Side-chain substitutions in a minibinder directed at an FHA domain

The target was an FHA domain-containing protein from Actinomycetes, with the sequence: MTGLSGLRPTGELLRSDRYFKVGQYSVGHRRLLLRSPRDTPQATRVEVHFACVELMLLRPSSQGLVVRSTTDGESRTVLHEHGIEPQEGQYVFALADDLSMGFVISAPPQRHEDESGVDDPSWFGHMVGTR

The starting design was a 90-residue minibinder: MKLVITLPSGIVVIADYDEEEEKPKLTVIWPDDTEEVYYHEDLEPVEGEENAYLLPFPGGSARVVVDDEFVSLTVVDENGEEFLLMRKRH

Folding the sequences together gives this model.
Amino acid sequence: MTGLSGLRPTGELLRSDRYFKVGQYSVGHRRLLLRSPRDTPQATRVEVHFACVELMLLRPSSQGLVVRSTTDGESRTVLHEHGIEPQEGQYVFALADDLSMGFVISAPPQRHEDESGVDDPSWFGHMVGTR
Amino acid sequence: MKLVITLPSGIVVIADYDEEEEKPKLTVIWPDDTEEVYYHEDLEPVEGEENAYLLPFPGGSARVVVDDEFVSLTVVDENGEEFLLMRKRH
């Protein structure tokens, strides 16, 4: 049980109509990077990074992405369904409005947006041991 | 350990992996509540991949990979849409 189990992340980190894909993931380092490349010269590159990943349900790419916290009910359903006891600091985050379309159990994600190109390294650094 | 993917069609695929027996079991549940259980001997080994197993089923196909660090379940539906679920082993 976490120390302050009644205090959990709330809200929505990102809601975007843009194309996103899995940029990288590393099971050994428990990290996941989702990326929307720049689609015009005026657009930005958007990245979302998850650390301390325990479980992830992904589609390799999607048109659109929502990254949000889950309700207590949603979280309990996912955790019970998969038989997972999260470590302190891990929570269920949705990758879509419908959890069956994606979720990640991890530390709270971080978002970054910049003008980096397709060949530029991630803001969050290189992931060794990517699978 | 248990991995569950629910497809948009309503088909549910469940992979159970028993760490002691080191054998995956797959259950497919269709929208009409028909259920089929496939034990590891019913699964197709993947040529050249010792720890991967395949199961074609009406409405899609499933692939289970058991690695030293993770267990994964990939399900592809009738339309070719792919869902990947990965869980770290302890």
């Amino acid at each position: 049980m976490t120390g302050l189990s009644g205090l959990r992340p709330t809200g929505e980190l990102l809601r975007s109509d843009r194309y996103f894909k899995v940029g990288q993931y590393s099971v050994g380092h428990r990290r996941l990077l989702l990326r929307s490349p720049r689609d015009t010269p005026q657009a930005t590159r958007v990245e979302v990074h998850f650390a301390c990943v325990e479980l992830m349900l992904l589609r390799p790419s999607s048109q659109g992405l929502v990254v949000r916290s889950t309700t207590d009910g949603e979280s309990r359903t996912v955790l019970h369904e998969h038989g997972i006891e999260p470590q302190e600091g891990q929570y269920v985050f949705a990758l879509a409005d419908d959890l069956s379309m994606g979720f990640v159990i991890s530390a709270p994600p971080q978002r970054h947006e910049d003008e980096s190109g397709v060949d530029d390294p991630s803001w969050f650094g290189h992931m060794v041991g990517t699978r | 350990m248990k991995l569950v993917i629910t497809l948009p069609s309503g088909i549910v695929v469940i992979a159970d992996y028993d760490e002691e027996e080191e054998k995956p079991k797959l259950t497919v549940i269709w929208p009409d509540d028909t259920e089929e259980v496939y034990y590891h001997e019913d699964l197709e080994p993947v040529e050249g991949e010792e720890n991967a197993y395949l199961l074609p089923f009406p409405g899609g196909s499933a692939r289970v990979v058991v690695d030293d660090e993770f267990v994964s379940l990939t399900v592809v539906d009738e339309n070719g849409e792919e869902f990947l679920l990965m869980r770290k082993r302890h």

Nothing was tested at the bench, and all structures and effects on binding are computational predictions.

Predicted affinity following Arg87→Leu turned out about the same as that of the starting design. The binder's Arg87 had rested against the target's Leu55 and Ile84 and hydrogen-bonded to the backbone of its His82 and Gly83. Leucine kept the nonpolar contacts without the hydrogen bonds, suggesting that those bonds were dispensable. The substitution was not retained.

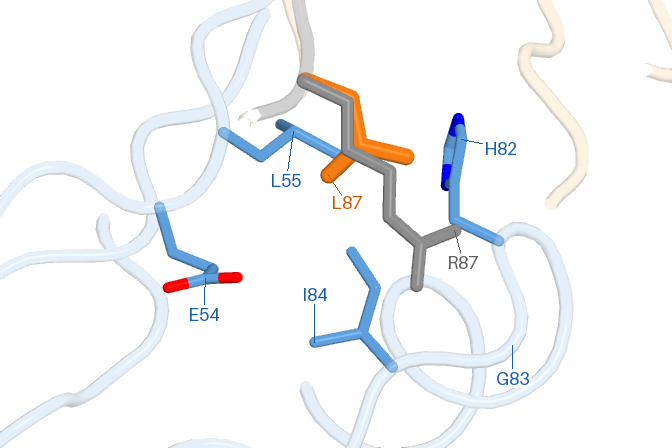
Arg87→Leu beside the target's Leu55, His82, Gly83 and Ile84, with the old side chain gray, the new one orange and target residues blue, as in all close-ups. Each close-up shows one of several predicted models, with close polar atoms joined by dashes; the text goes by what most predictions agree on, which may be fewer bonds.

The Phe83→Leu variant was predicted to associate far less readily than the starting design. The binder's phenylalanine had lain against the target's Arg59 and Met101, and with leucine the complex could not be modeled reliably. A flat aromatic ring probably suited these long side chains better than a smaller, branched group.

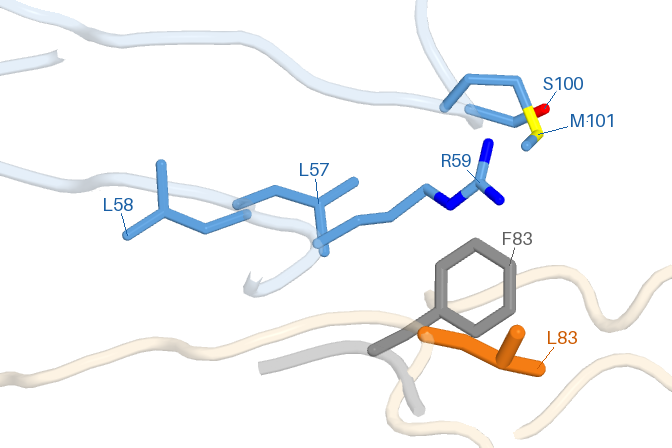
Phe83→Leu overlaid on the earlier design's pose, near the target's Arg59 and Met101.

The Met86→Ser change seemed to hurt predicted binding severely. The binder's methionine had touched the target's Tyr25, Val27 and Met56, while its backbone hydrogen-bonded to that of Met56. No dependable binding mode emerged with serine, which could offer the same backbone but was presumably too short and polar to cover this hydrophobic patch.

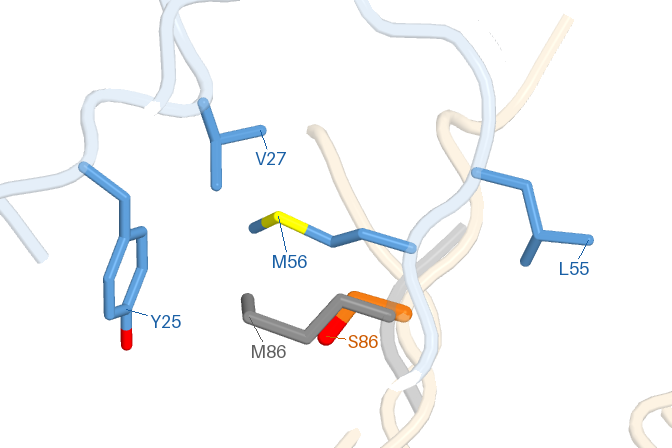
Met86→Ser overlaid on the earlier design's pose, near the target's Tyr25, Val27 and Met56.

Modeled next was Leu85→Val, which appeared to impair binding greatly. The binder's leucine had reached the target's Leu55, Leu57 and His82, whereas valine reached only the leucines. A side chain shorter by one carbon may have left this site underfilled.

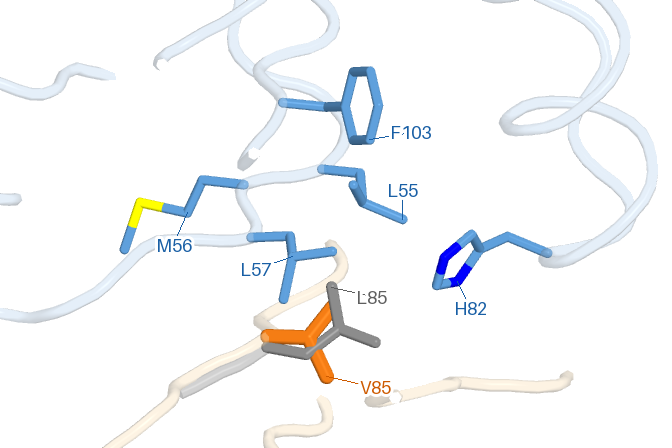
Leu85→Val with the target's Leu55, Leu57 and His82.

Once Phe83→Tyr was made, the predicted interaction was weakened. The binder's new ring still met the target's Arg59 but no longer its Met101. Taken with the leucine result, this suggested a preference for an aromatic ring without a polar tip. The starting design remained the best design so far.

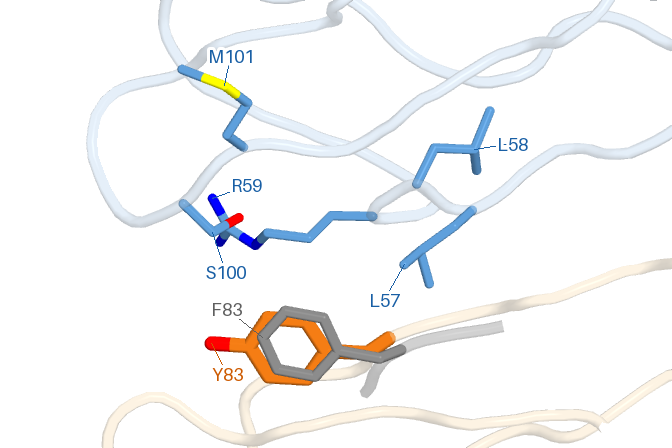
Phe83→Tyr with the target's Arg59 and Met101.

Computed affinity following Glu81→Tyr turned out higher. The binder gave up a salt bridge to the target's Arg59, and the tyrosine settled against the target's Leu99. Elsewhere, the binder's His90 came into closer contact with the target's Glu54. Exposed salt bridges often contribute little because water competes for both charges, so covering a leucine was plausibly the better exchange. This became the best design so far, and Tyr81 was carried forward.

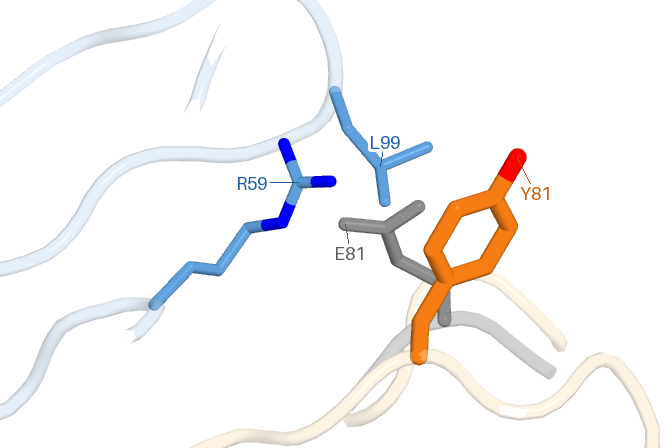
Glu81→Tyr with the target's Arg59 and Leu99.

The Leu84→Ala variant was expected to associate much less readily than the Tyr81 design. The binder's leucine had engaged the target's Leu58 through both side-chain contact and backbone hydrogen bonding. With alanine, the placement of the binder became uncertain, implying that the strand pairing needed support from a substantial side chain.

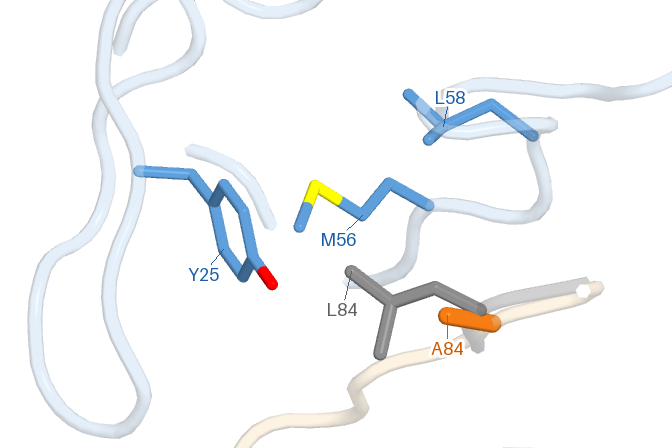
Leu84→Ala overlaid on the earlier design's pose, near the target's Tyr25, Met56 and Leu58.

The His90→Trp change seemed to reduce predicted binding. The binder's terminal histidine had leaned on the target's Glu54 and hydrogen-bonded to it. Tryptophan only grazed that glutamate, and the binder's Lys88 also lost its packing against it. The smaller, more polar ring was probably the better partner for a carboxylate.

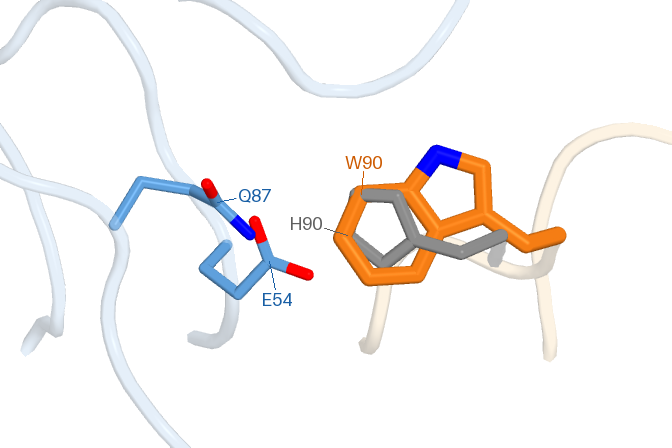
His90→Trp with the target's Glu54 and Gln87.

The next design carried Val4→Gln, which appeared in the model to impair binding. Valine, in the binder's first strand, had nestled against the target's helical Glu81 and His82, with a backbone hydrogen bond to His82. Glutamine exchanged these contacts for a hydrogen bond to the target's Glu81, which apparently did not make up for the close fit of a compact nonpolar group.

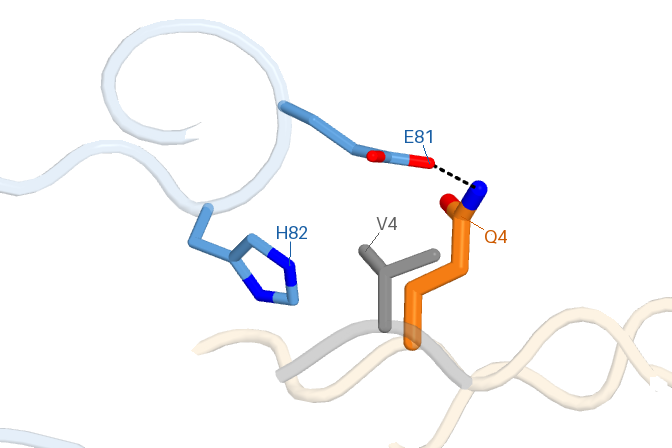
Val4→Gln with the target's Glu81 and His82.

Once Arg87→Ala was made, the computed interaction was undermined. Alanine touched the target's Leu55 but lacked the arginine's contact with Ile84 and its hydrogen bonds to the His82 and Gly83 backbone. The binder's Leu84 also slipped from its packing against the target's Leu58. Since leucine had been tolerated at position 87, albeit in the starting design, the likelier requirement was enough length to reach the target's Ile84, rather than charge.

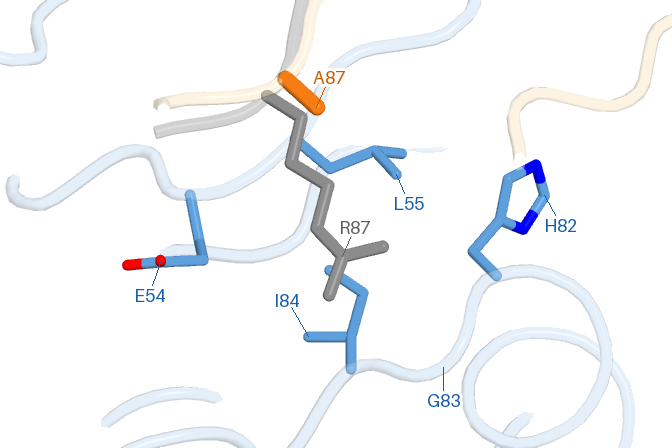
Arg87→Ala with the target's Leu55, His82, Gly83 and Ile84.

Predicted affinity following Leu3→Tyr turned out lower. Both residues made only glancing contact with the target's His82, so the local contacts did not explain the result. The binder's Lys88 lost its packing against the target's Glu54, which may have reflected an indirect shift.

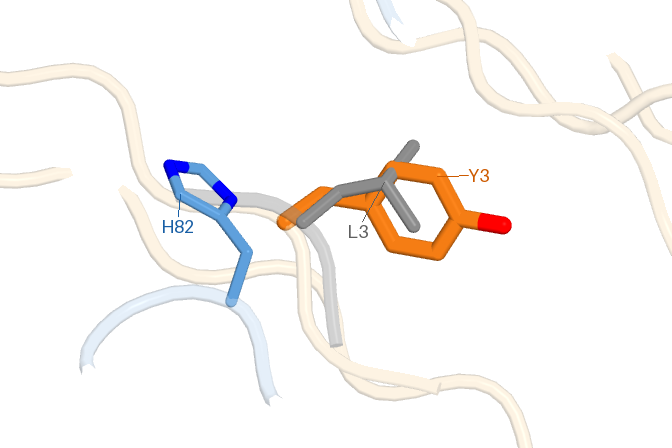
Leu3→Tyr with the target's His82.

The Leu85→Trp variant was predicted to associate far less readily than the best design so far. The binder's leucine had sat against the target's Leu55 and Leu57, and tryptophan yielded no trustworthy complex. As valine had also fared poorly, the site seemed to accept a narrow range of sizes, with the indole probably too large.

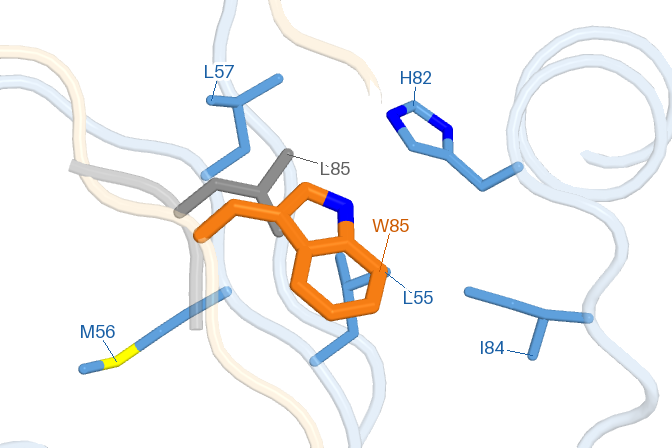
Leu85→Trp with the target's Leu55, Leu57, His82 and Ile84.

The Val4→Tyr change seemed to hurt binding in the model. The binder's tyrosine merely brushed the target's Leu57, Glu81 and His82, and valine's snug contacts and backbone hydrogen bond were gone. Like glutamine, it may have been too long to let the strand approach the target's helix.

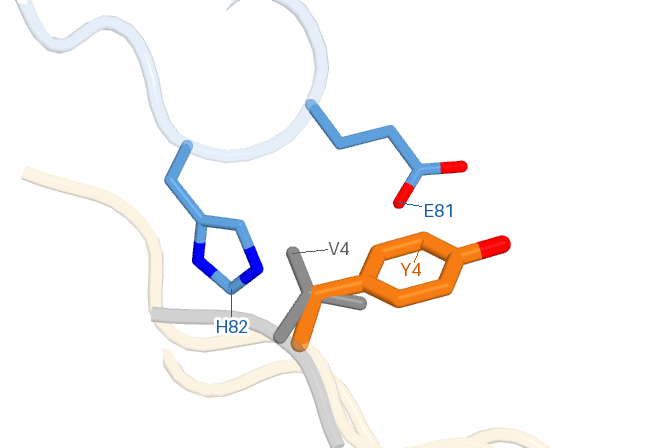
Val4→Tyr with the target's Glu81 and His82.

Modeled next was Leu84→Trp, which appeared to enhance binding. The binder kept its backbone hydrogen bonding to the target's Leu58, while the side-chain contact moved from that residue to the target's Val22, Tyr25 and Pro60. The progression from alanine through leucine to tryptophan suggested a broad hydrophobic surface that rewarded coverage. Adjacent side chains on a strand point in opposite directions, which could explain why positions 84 and 85 responded so differently to tryptophan. The design with Tyr81 and Trp84 became the best design so far.

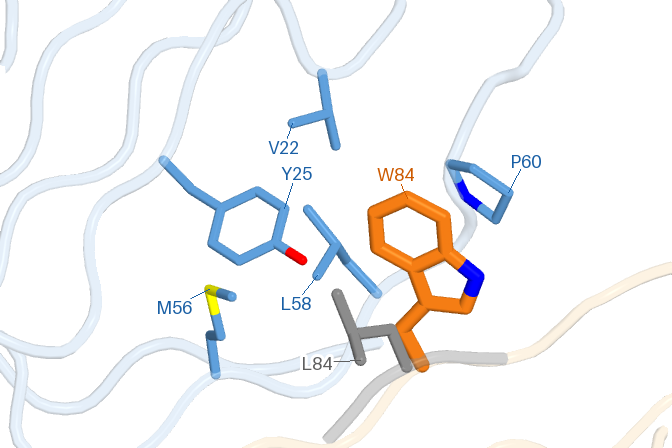
Leu84→Trp with the target's Val22, Tyr25, Leu58 and Pro60.

Once Phe70→Tyr was made, the predicted interaction was essentially preserved. Either ring on the binder lay against the target's Val27, and the added hydroxyl found no evident partner. Phe70 was kept.

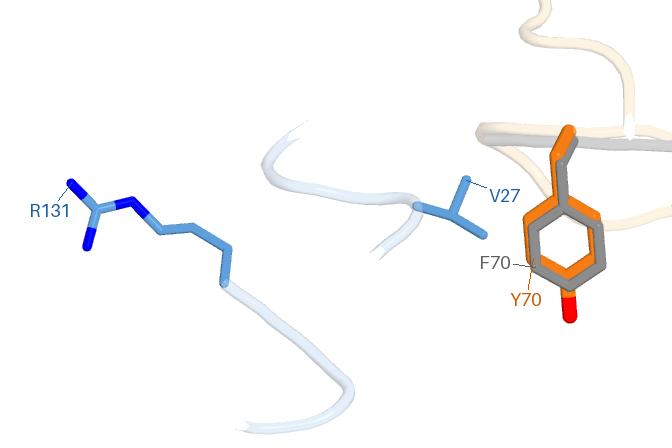
Phe70→Tyr with the target's Val27 and Arg131.

Computed affinity following Glu82→Asp turned out about unchanged. Both acidic residues on the binder touched the target's Pro60, so the extra methylene of glutamate apparently mattered little. The substitution was not carried forward.

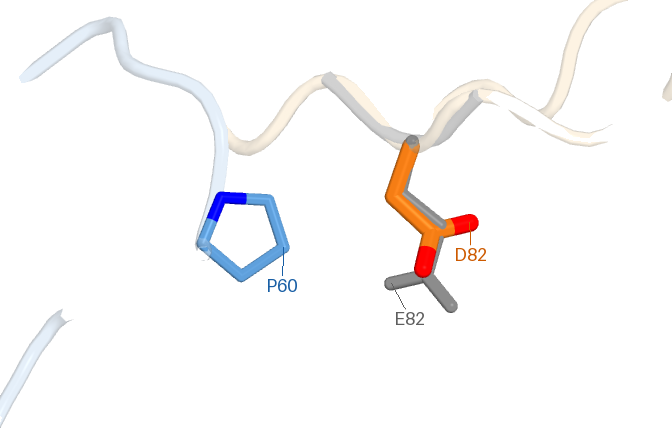
Glu82→Asp with the target's Pro60.

The Lys2→Asp variant was expected to associate much less readily than the best design so far. The binder's Lys2 had hydrogen-bonded through its backbone to the target's His82, and the aspartate design could not be placed with any certainty. A backbone contact did not by itself explain this sensitivity. Repulsion from the target's nearby Glu81 and the low strand propensity of aspartate were both possible causes.

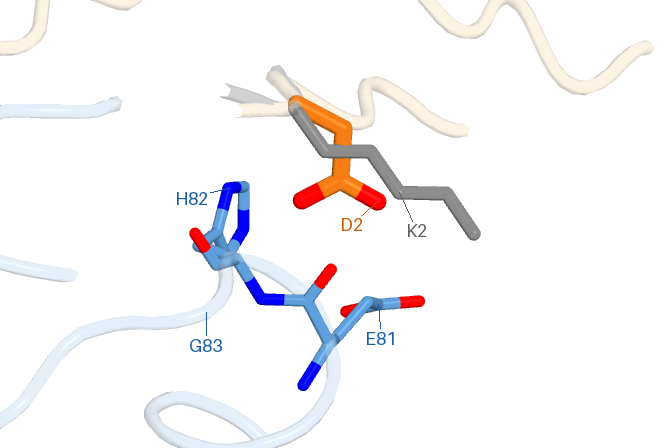
Lys2→Asp overlaid on the earlier design's pose, near the target's Glu81, His82 and Gly83.

The Leu85→Ile change seemed to do little to predicted binding. Isoleucine preserved the binder's contacts with the target's Leu55 and Leu57. Because it branches like valine but matches leucine in volume, the result pointed to size rather than branching as the constraint. Leu85 was kept.

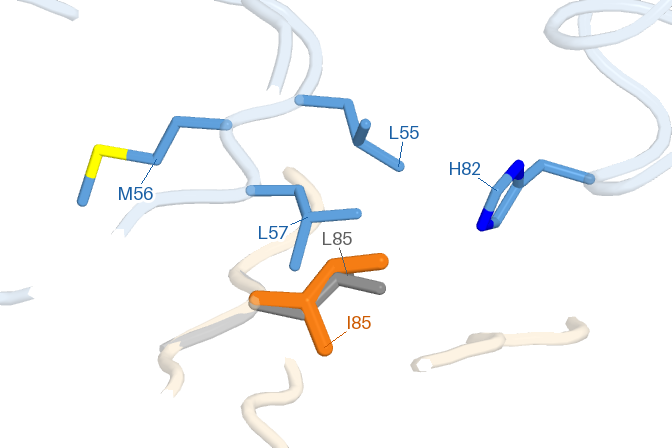
Leu85→Ile with the target's Leu55, Leu57 and His82.

The best design overall carried Glu81→Tyr + Leu84→Trp. It was predicted to bind far better than the starting design, with a confidently modeled interface, and its sequence was: MKLVITLPSGIVVIADYDEEEEKPKLTVIWPDDTEEVYYHEDLEPVEGEENAYLLPFPGGSARVVVDDEFVSLTVVDENGYEFWLMRKRH

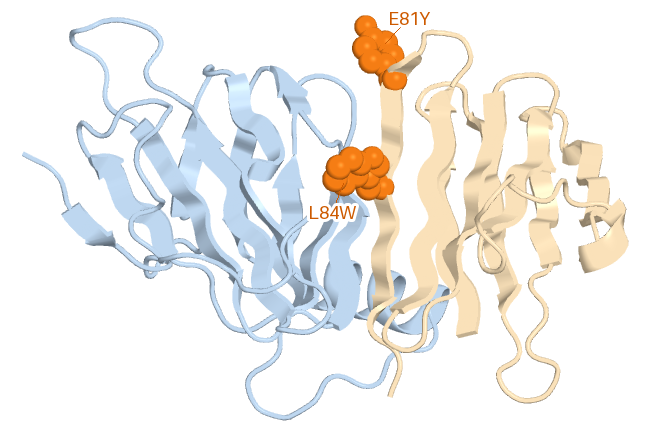
The whole final complex, with the target pale blue, the binder pale orange and the substituted Tyr81 and Trp84 side chains as orange spheres.

The predictions favored a binder strand paired with the target's Glu54, Met56 and Leu58 through the backbone of binder residues 88, 86 and 84, and supported by closely fitted hydrophobic side chains. On one face, tryptophan was preferred at binder position 84, over the target's Val22, Tyr25 and Pro60, and methionine at 86, against its Tyr25 and Met56. On the other, they favored phenylalanine at 83, beside the target's Arg59, leucine or isoleucine at 85, against its Leu55 and Leu57, and arginine or leucine at 87, reaching its Ile84. Tyrosine at 81, covering the target's Leu99, was preferred to a salt bridge.

At the margins, the models favored keeping the binder's Lys2 and compact Val4 beside the target's Glu81 and His82, and its His90 beside the target's Glu54, while positions 70 and 82 tolerated conservative changes. They disfavored smaller side chains at binder positions 83 to 87, a hydroxyl on the ring at 83, larger residues at 3, 4, 85 and 90, and aspartate at 2.